Designing a minibinder for bacterial phosphoglycerate mutase

The target is a bacterial 2,3-diphosphoglycerate-dependent phosphoglycerate mutase: MQLVLNGWHKNVQIFTDSRIRERDYGDLTGLNKDALARIDPKDFELWHRSYDTPPPNGESIKNVEVRVLDFLNEIIPTWEKDDIIFISTHGNSIRPMRRYFEHLSIPEMCSFEHAPGKIYSYNI

The starting binder has 68 residues: NDDDFDDGIKMYMLEFGAERDVKSLIERFEELIRETPPKSSLGRALRKGLRALRERARELEEEERRRQ

The two are predicted to dock like this:
């Protein structure tokens, strides 16, 4: 979801966009990640924090980055001076957004721990 | 104000829980405002966002009445 506040004289614009939805876990959708890590710790580690390895029939972090960058490349040029932008999204879509705005390396993007309730701030 | 030179675009990114509609967003913004220093950039942005969300909520209520 994107919330756009256009300066002093414009109404709020509220969007949803499927490109910033949570990572698709494919066949593992709805399963307990702790249980998956216990059952097959090597396979879980391979896809969970790996850039290029998807869970079966799901998305890798690279796949998520591709769609998140497509969203950002479309929406950022529409932002105007003095706009205030709130973006609400999911942890694995935050990764490529942080990479974009903070210039994280791929390993940094894949490995950071997102703190619950943390708000990331950018002056663009 | 931040009391400093403040121009450009401000973006705030947060993990969204169950807040999927304008009413839930209002409740979340009210909570964040209580936790945020009022003179910070985030505090001012949240108050502007809350005002706009409340106006959007009133618009949606009017639209619902017209359809009934």
């Amino acid at each position: 979801m994107q919330l756009v506040l256009n300066g002093w004289h414009k109404n709020v614009q509220i969007f949803t966009d499927s490109r910033i939805r949570e990572r698709d876990y494919g066949d593992l959708t709805g399963l307990n990640k702790d249980a998956l890590a216990r059952i097959d710790p090597k396979d879980f580690e391979l896809w969970h924090r790996s850039y290029d390895t998807p869970p079966p029939n799901g998305e890798s972090i690279k796949n998520v980055e591709v769609r998140v960058l497509d969203f950002l490349n479309e929406i950022i040029p529409t932002w105007e001076k003095d706009d205030i932008i709130f973006i609400s999204t999911h942890g694995n879509s935050i990764r490529p957004m942080r990479r974009y705005f903070e210039h994280l390396s791929i390993p940094e993007m894949c490995s950071f721990e997102h703190a619950p309730g943390k708000i990331y701030s950018y002056n663009i | 104000n931040d009391d400093d030179f403040d121009d450009g675009i401000k973006m705030y990114m947060l993990e969204f829980g169950a807040e999927r509609d304008v009413k839930s967003l209002i409740e979340r913004f009210e909570e964040l405002i209580r936790e945020t220093p009022p003179k910070s950039s985030l505090g001012r942005a949240l108050r502007k966002g809350l005002r706009a969300l409340r106006e959007r909520a009133r618009e949606l209520e009017e639209e619902e009445r017209r359809r009934q």

At the site, binder residues 9 to 14 form a strand whose backbone hydrogen-bonds to two target strands, one carrying Ile85 and Ile87, the other Tyr120, Tyr122 and Ile124. Two binder helices add contacts around target Ile84, Phe86 and Ile119. All structures and binding changes here are computed by a model, not measured.

Problem. Binder Tyr12 rests on target Ile84, Phe86, Ile119 and Ser121, and Met13 on target Ile94, Met97 and Tyr120. What does Y12A+M13I do?

Solution. It scores below the starting design, which remains the current lead. Ile13 reaches target Met97, Phe101 and Tyr122, but Ala12 loses target Ile84 and Ile119. The missing ring may be the cost, though the edits are not separated.

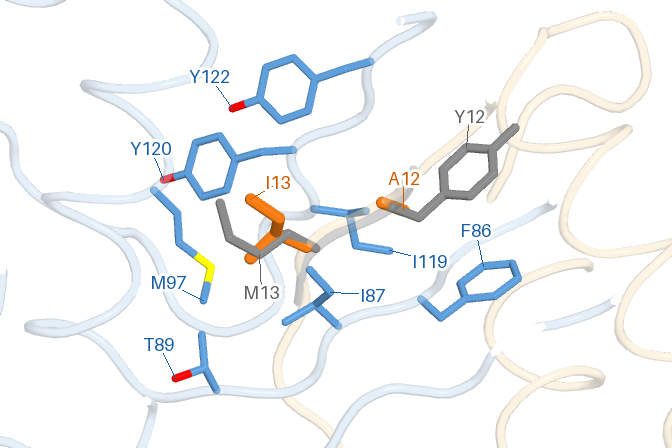
Y12A+M13I near target Phe86, Met97 and Tyr122, with old side chains gray, new ones orange and target residues blue. These views use one predicted model apiece and draw its polar contacts as dashes; only those that persist from model to model count as bonds in the text.

Problem. Binder Leu14 touches target Ile119 and makes backbone hydrogen bonds to target Ile87 and Thr89. How does L14G fare?

Solution. It ranks worse. The binder docks differently, with Gly14 only grazing target Asp17, Ile20, Arg21 and Ser88. Flexible glycine probably holds the strand in place poorly.

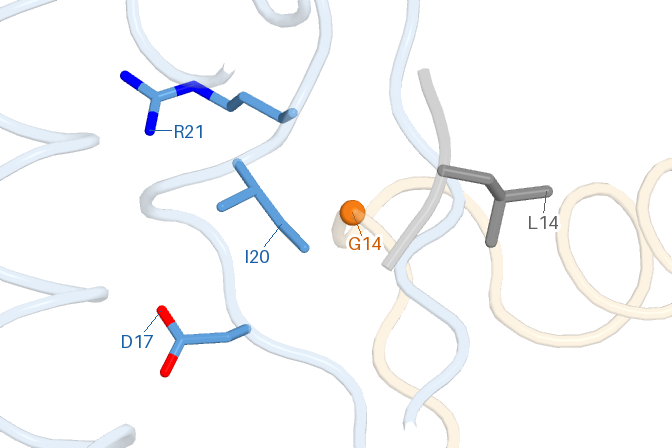
L14G near target Asp17, Ile20 and Arg21, with the old binder overlaid on the new pose.

Problem. Binder Met13 lies against target Ile94, Met97 and Tyr120, Arg20 has no lasting contact, and Lys48 brushes target Leu5 and Ile84. What about M13V+R20F+K48R?

Solution. This design comes out ahead in the prediction and becomes the current lead. Phe20 meets target Met1, Gln2 and Leu3, Val13 packs only against target Met97, and Arg48 skims target Ile84. The new aromatic contact and valine's preference for strands could both help, but no edit is isolated.

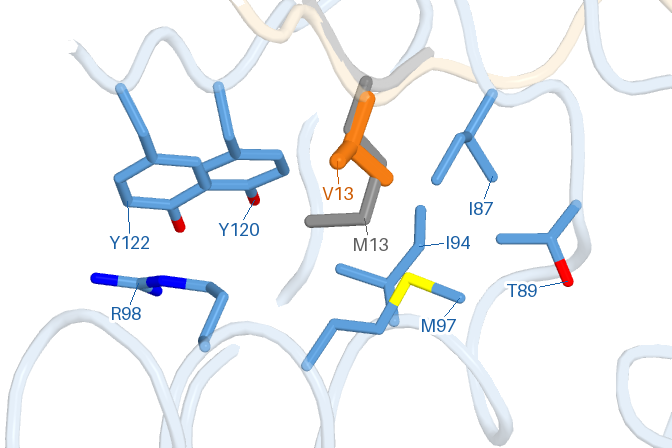
M13V near target Ile94, Met97 and Tyr120.

Problem. Binder Ile9 contacts target Trp79, Glu80 and Asp83, Phe29 contacts target Leu5 and Phe86, and Ala52 contacts target Val12. Where does I9K+F29L+A52P rank?

Solution. Far below the current lead, with no reliable complex predicted. Proline may break the binder's second helix, while the other edits reduce nonpolar surface.

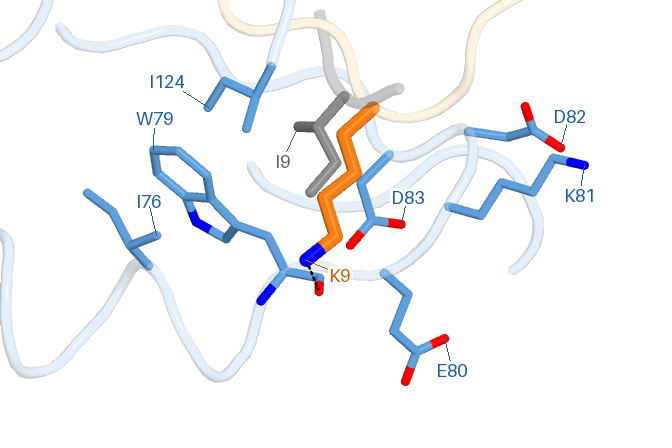
I9K near target Trp79, Glu80 and Asp83.

Problem. Binder Ile9 sits by target Trp79, and Tyr12 spans target Ile84, Phe86, Ile119 and Ser121. What follows from I9Y+Y12L?

Solution. The design is a much poorer predicted binder. Its placement is uncertain, so crowding at position 9 and loss of the ring at 12 are only guesses.

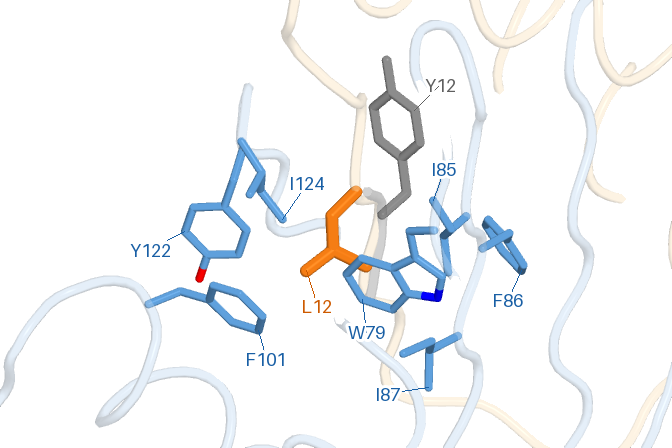
Y12L with target Ile85, Phe86 and Ile87.

Problem. Binder Glu15, just past the strand, leans on target His90. What is the effect of E15I?

Solution. It is predicted to diminish binding sharply, and the model finds no convincing arrangement. A branched, oily side chain may suit this loop and its polar neighbor poorly.

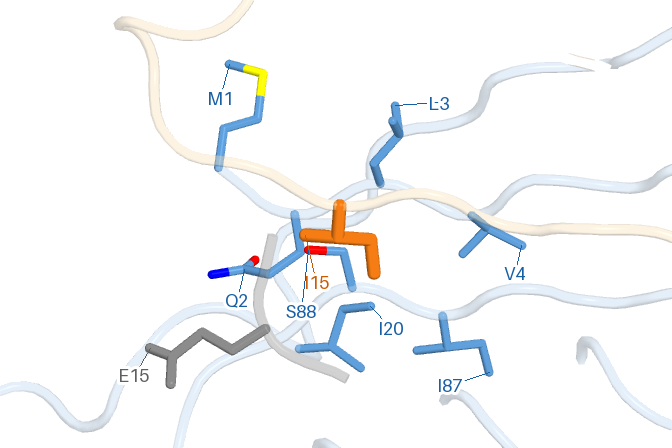
E15I overlaid on the earlier design's pose, with target Met1, Ile87 and Ser88.

Problem. Binder Leu14 packs against target Ile119, Leu32 just reaches that residue, and Leu53 grazes target Val12 and Ile14. How does L14S+L32D+L53P compare?

Solution. It ranks far worse. Ser14 keeps the strand pairing and adds a hydrogen bond to the backbone of target Lys118, but Asp32 and Pro53 make no lasting contact and the binder shifts. A charge and a proline in place of helical leucines may unsettle the fold.

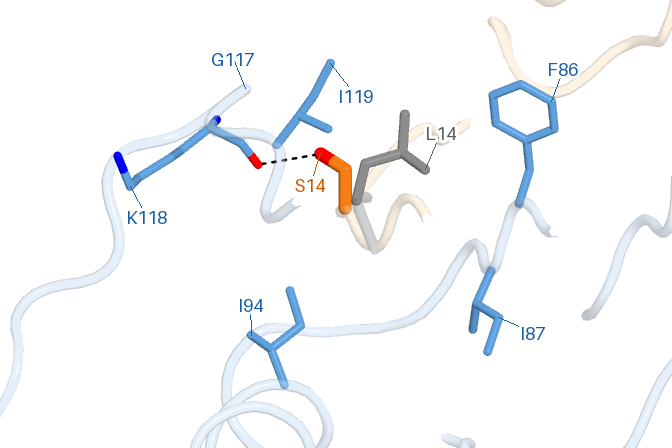
L14S near target Ile87, Lys118 and Ile119.

Problem. Binder Ile9 touches target Trp79, Ala45 touches target Ile84 and Phe86, and Leu46 also meets that phenylalanine. What happens with I9F+A45V+L46Y?

Solution. The design falls far behind in the prediction and has no dependable docking. All three side chains grow, so overcrowding is plausible.

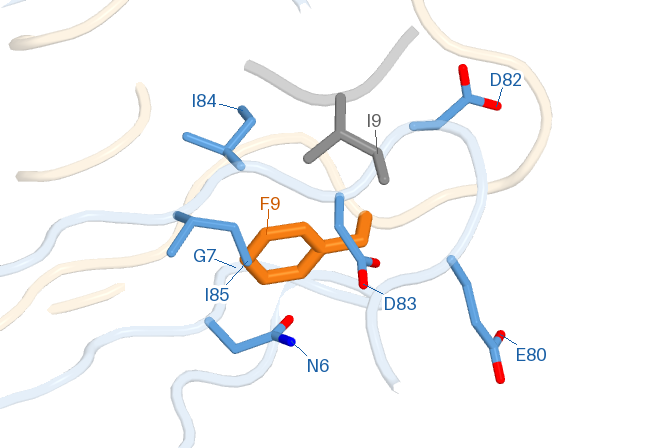
I9F overlaid on the earlier design's pose, with target Glu80, Asp83 and Ile84.

Problem. Binder Met11 nestles among target Trp79, Ile85, Ile87, Phe101, Tyr122 and Ile124. What does M11H do there?

Solution. It scores far below the current lead, and the model cannot place the binder with confidence. This hydrophobic pocket probably offers little to histidine's rigid, polar ring.

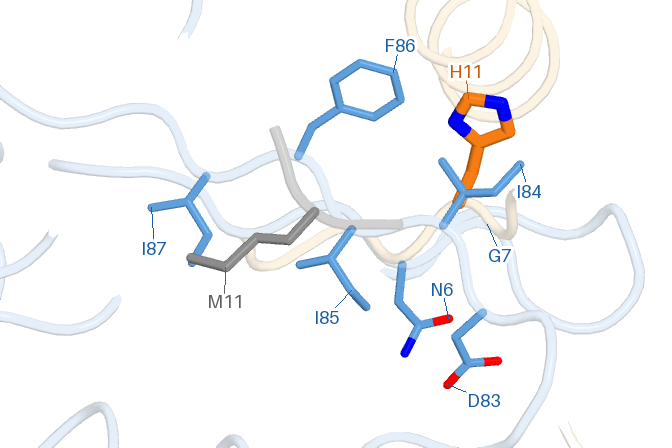
M11H overlaid on the earlier design's pose, with target Ile85, Phe86 and Ile87.

Problem. Binder Leu32 brushes target Ile119, and Arg56 rests on target Val12. How does L32W+R56W fare?

Solution. It is a far poorer predicted binder. Trp32 packs against target Ile119 and Trp56 against target Ile14, yet binder Leu14 loses target Ile119 and binder Phe16 loses its packing on target Ser88. The large rings may displace existing contacts.

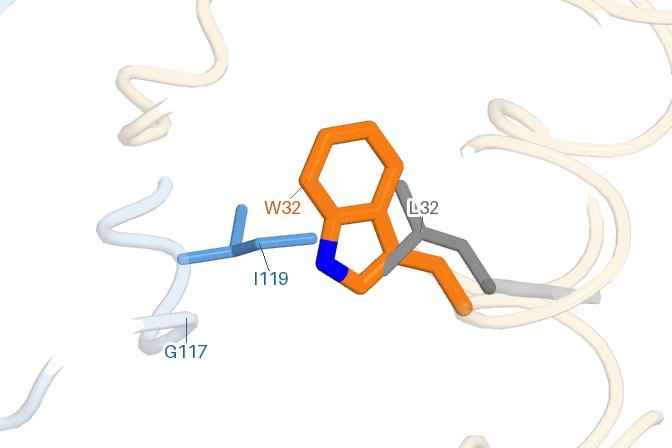
L32W near target Gly117 and Ile119.

Problem. Binder Asp7 forms a salt bridge with target Lys81 and lies near target Asp82, Met11 fills the hydrophobic pocket, and Arg48 skims target Ile84. What about D7E+M11Y+R48V?

Solution. It ranks much worse, with no trustworthy structure. As with histidine, a polar ring at position 11 is suspect, though the other edits may contribute.

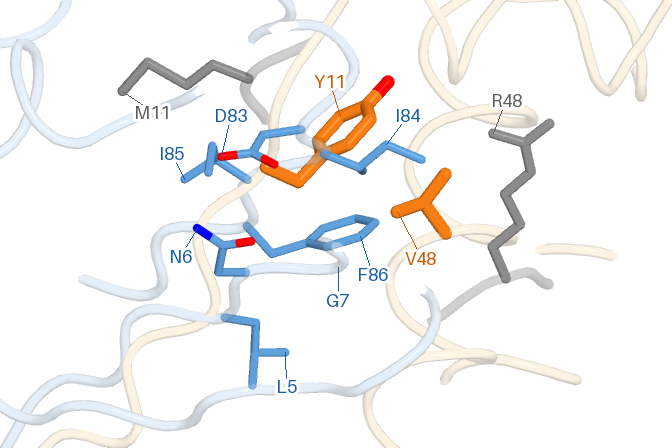
M11Y and R48V overlaid on the earlier design's pose, with target Leu5, Ile84 and Ile85.

Problem. Binder Lys10 pairs through its backbone with target Asp83 and Ile85, Tyr12 covers target Phe86 and its neighbors, and Phe20 meets target Met1, Gln2 and Leu3. Where does K10W+Y12I+F20L land?

Solution. Well below the current lead, and its binding mode is unresolved. Losing two aromatic contacts could be responsible, as could the bulk of Trp10.

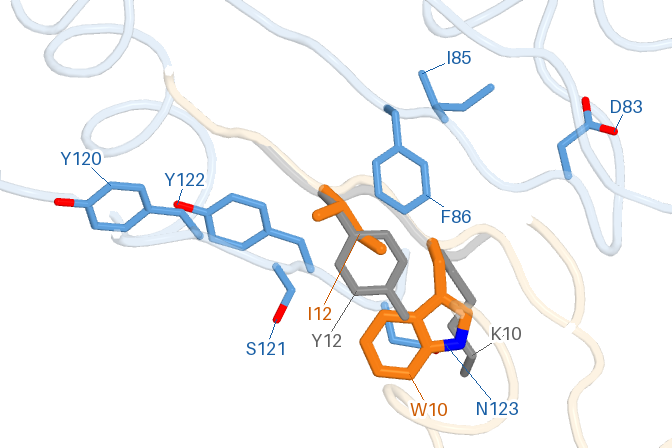
K10W and Y12I near target Asp83, Phe86 and Ser121.

Problem. Binder Tyr12 and Leu14 both touch target Ile119 and hydrogen-bond through their backbones to target Ile87. What results from Y12N+L14M?

Solution. Predicted binding diminishes greatly, and no clear complex emerges. Small, polar asparagine seems a poor match for this oily surface, but Met14's part is unknown.

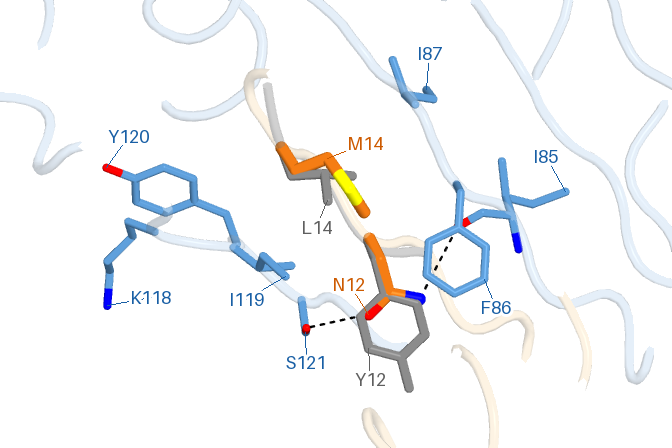
Y12N+L14M near target Phe86, Ile87 and Ile119.

Problem. Binder Met11 occupies the pocket lined by target Trp79, Ile85, Ile87, Phe101, Tyr122 and Ile124. How does M11L compare?

Solution. It is predicted to boost binding and becomes the current lead. Leu11 keeps the same partners, while binder Glu15 gains contact with target Thr89 and a hydrogen bond to target His90. Leucine may fill the pocket with less flexibility to lose than methionine.

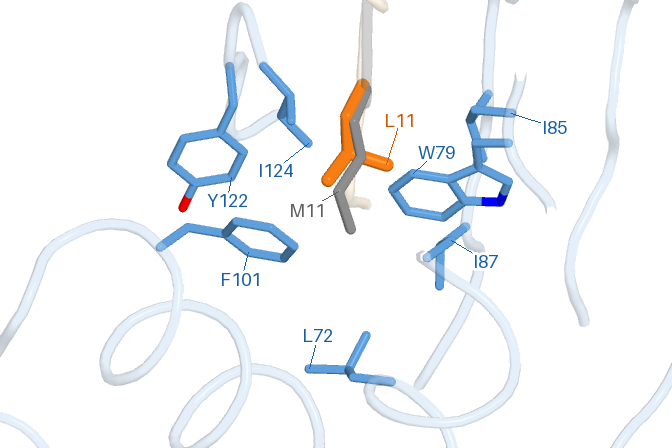
M11L among target Trp79, Ile85, Ile87, Phe101 and Tyr122.

Problem. Binder Tyr12 lies across target Ile84, Phe86, Ile119 and Ser121, and Val13 touches target Met97. What does Y12F+V13I do?

Solution. It scores above the current lead and replaces it. Phe12 retains tyrosine's contacts, and Ile13 reaches target Ile94, Met97, Phe101 and Tyr122, although binder Glu15 loses its hydrogen bond to target His90. Fuller packing at 13 may help, but Ile13 also appeared in the lower-ranked Y12A+M13I, so any benefit may depend on a ring at 12.

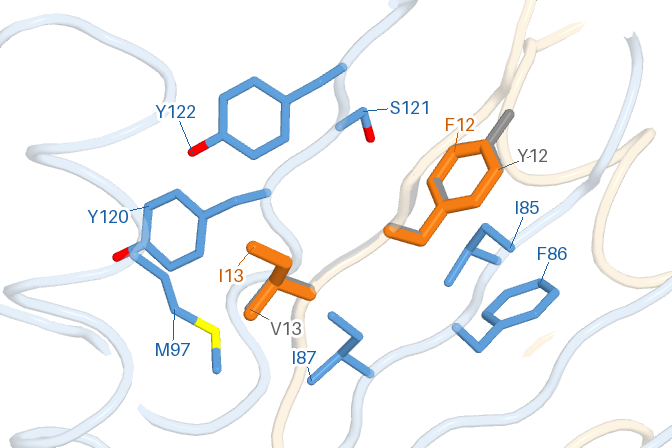
Y12F+V13I near target Phe86, Met97 and Tyr122.

Problem. Binder Asp6 grazes target Asp82, and Ala45 sits against target Phe86. How does D6P+A45M fare?

Solution. It comes out far behind in the prediction. Pro6 only brushes target Asn123, Met45 contacts target Ile84 instead of Phe86, and binder Asp7 moves near the like-charged target Asp82. Either a stiffer loop or a bulkier helix face could be the cause.

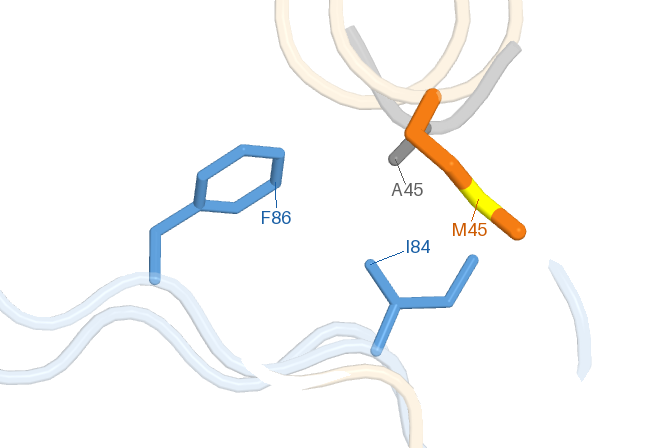
A45M near target Ile84 and Phe86.

Problem. Binder Leu11 fills the pocket by target Trp79, Glu15 lightly touches target His90 and its neighbors, and Phe20 meets target Met1 and Ser88. What about L11F+E15R+F20Y?

Solution. The design ranks far worse and cannot be reliably positioned. A ring at 11 again accompanies a large drop, but the charge reversal at 15 and the added hydroxyl at 20 could also matter.

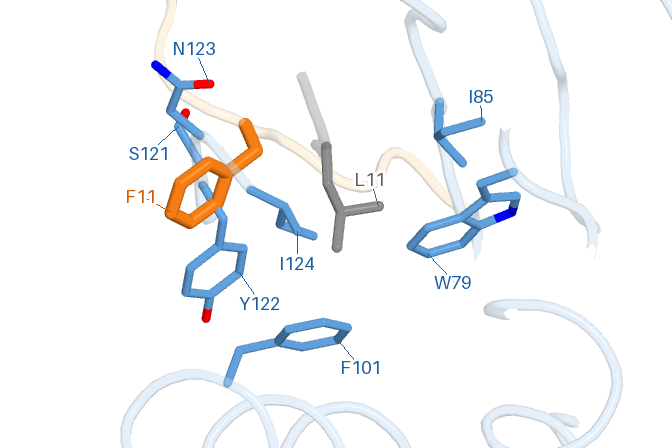
L11F overlaid on the earlier design's pose, with target Trp79, Phe101 and Tyr122.

Problem. Binder Phe12 covers target Ile84, Phe86, Ile119 and Ser121. What is the effect of F12A?

Solution. It scores far below the current lead. Ala12 preserves the backbone hydrogen bonds but packs only against target Phe86, which binder Ala45 no longer touches. This single edit suggests that strand pairing needs the ring's packing to support it.

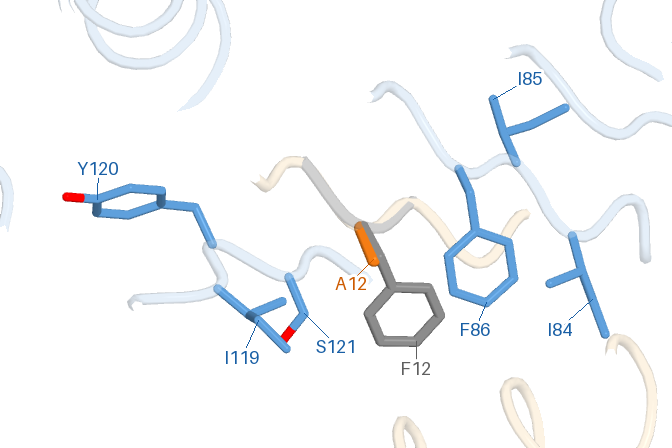
F12A near target Ile84, Phe86 and Ile119.

Problem. Binder Ala45 rests on target Phe86. What does A45M do by itself?

Solution. It gives a much poorer predicted binder. Met45 again trades target Phe86 for Ile84, and binder Arg56 loses target Val12. The longer side chain may push the helix out of place, and it could account for the drop with D6P+A45M.

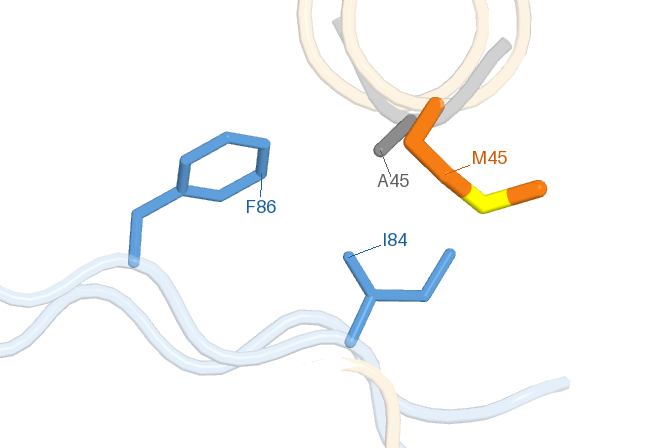
A45M beside target Ile84 and Phe86.

The best design overall carries M11L+Y12F+M13I+R20F+K48R. It ranks far better than the start and has a confidently predicted interface: NDDDFDDGIKLFILEFGAEFDVKSLIERFEELIRETPPKSSLGRALRRGLRALRERARELEEEERRRQ

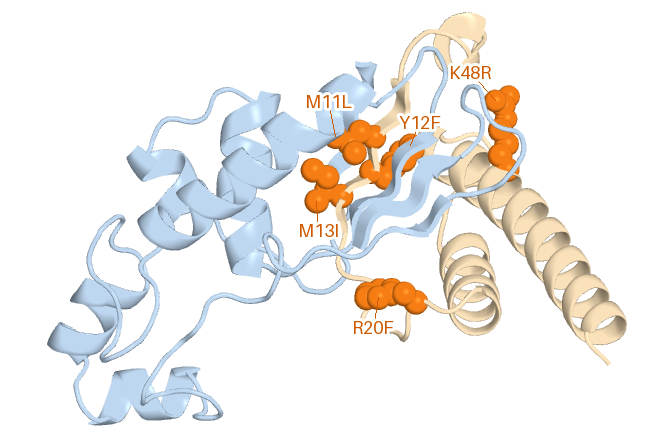
The final complex, with the target pale blue, the binder pale orange and side chains that differ from the start as orange spheres.

The predictions favor a binder strand paired with both target strands and supported by well-fitted hydrophobic side chains. Binder position 11 prefers leucine in the pocket around target Trp79 and Phe101, and every design with a ring there ranks far worse. Position 12 favors an aromatic ring over target Ile84, Phe86 and Ile119. Isoleucine at 13 and phenylalanine at 20 belong to the best design, though neither is tested alone.

The predictions also favor keeping binder Leu14 over glycine, Glu15 over isoleucine, and a small residue at 45 against target Phe86. On the less direct evidence of combined edits, they favor retaining binder Ile9 and keeping prolines and added bulky rings out of the helices.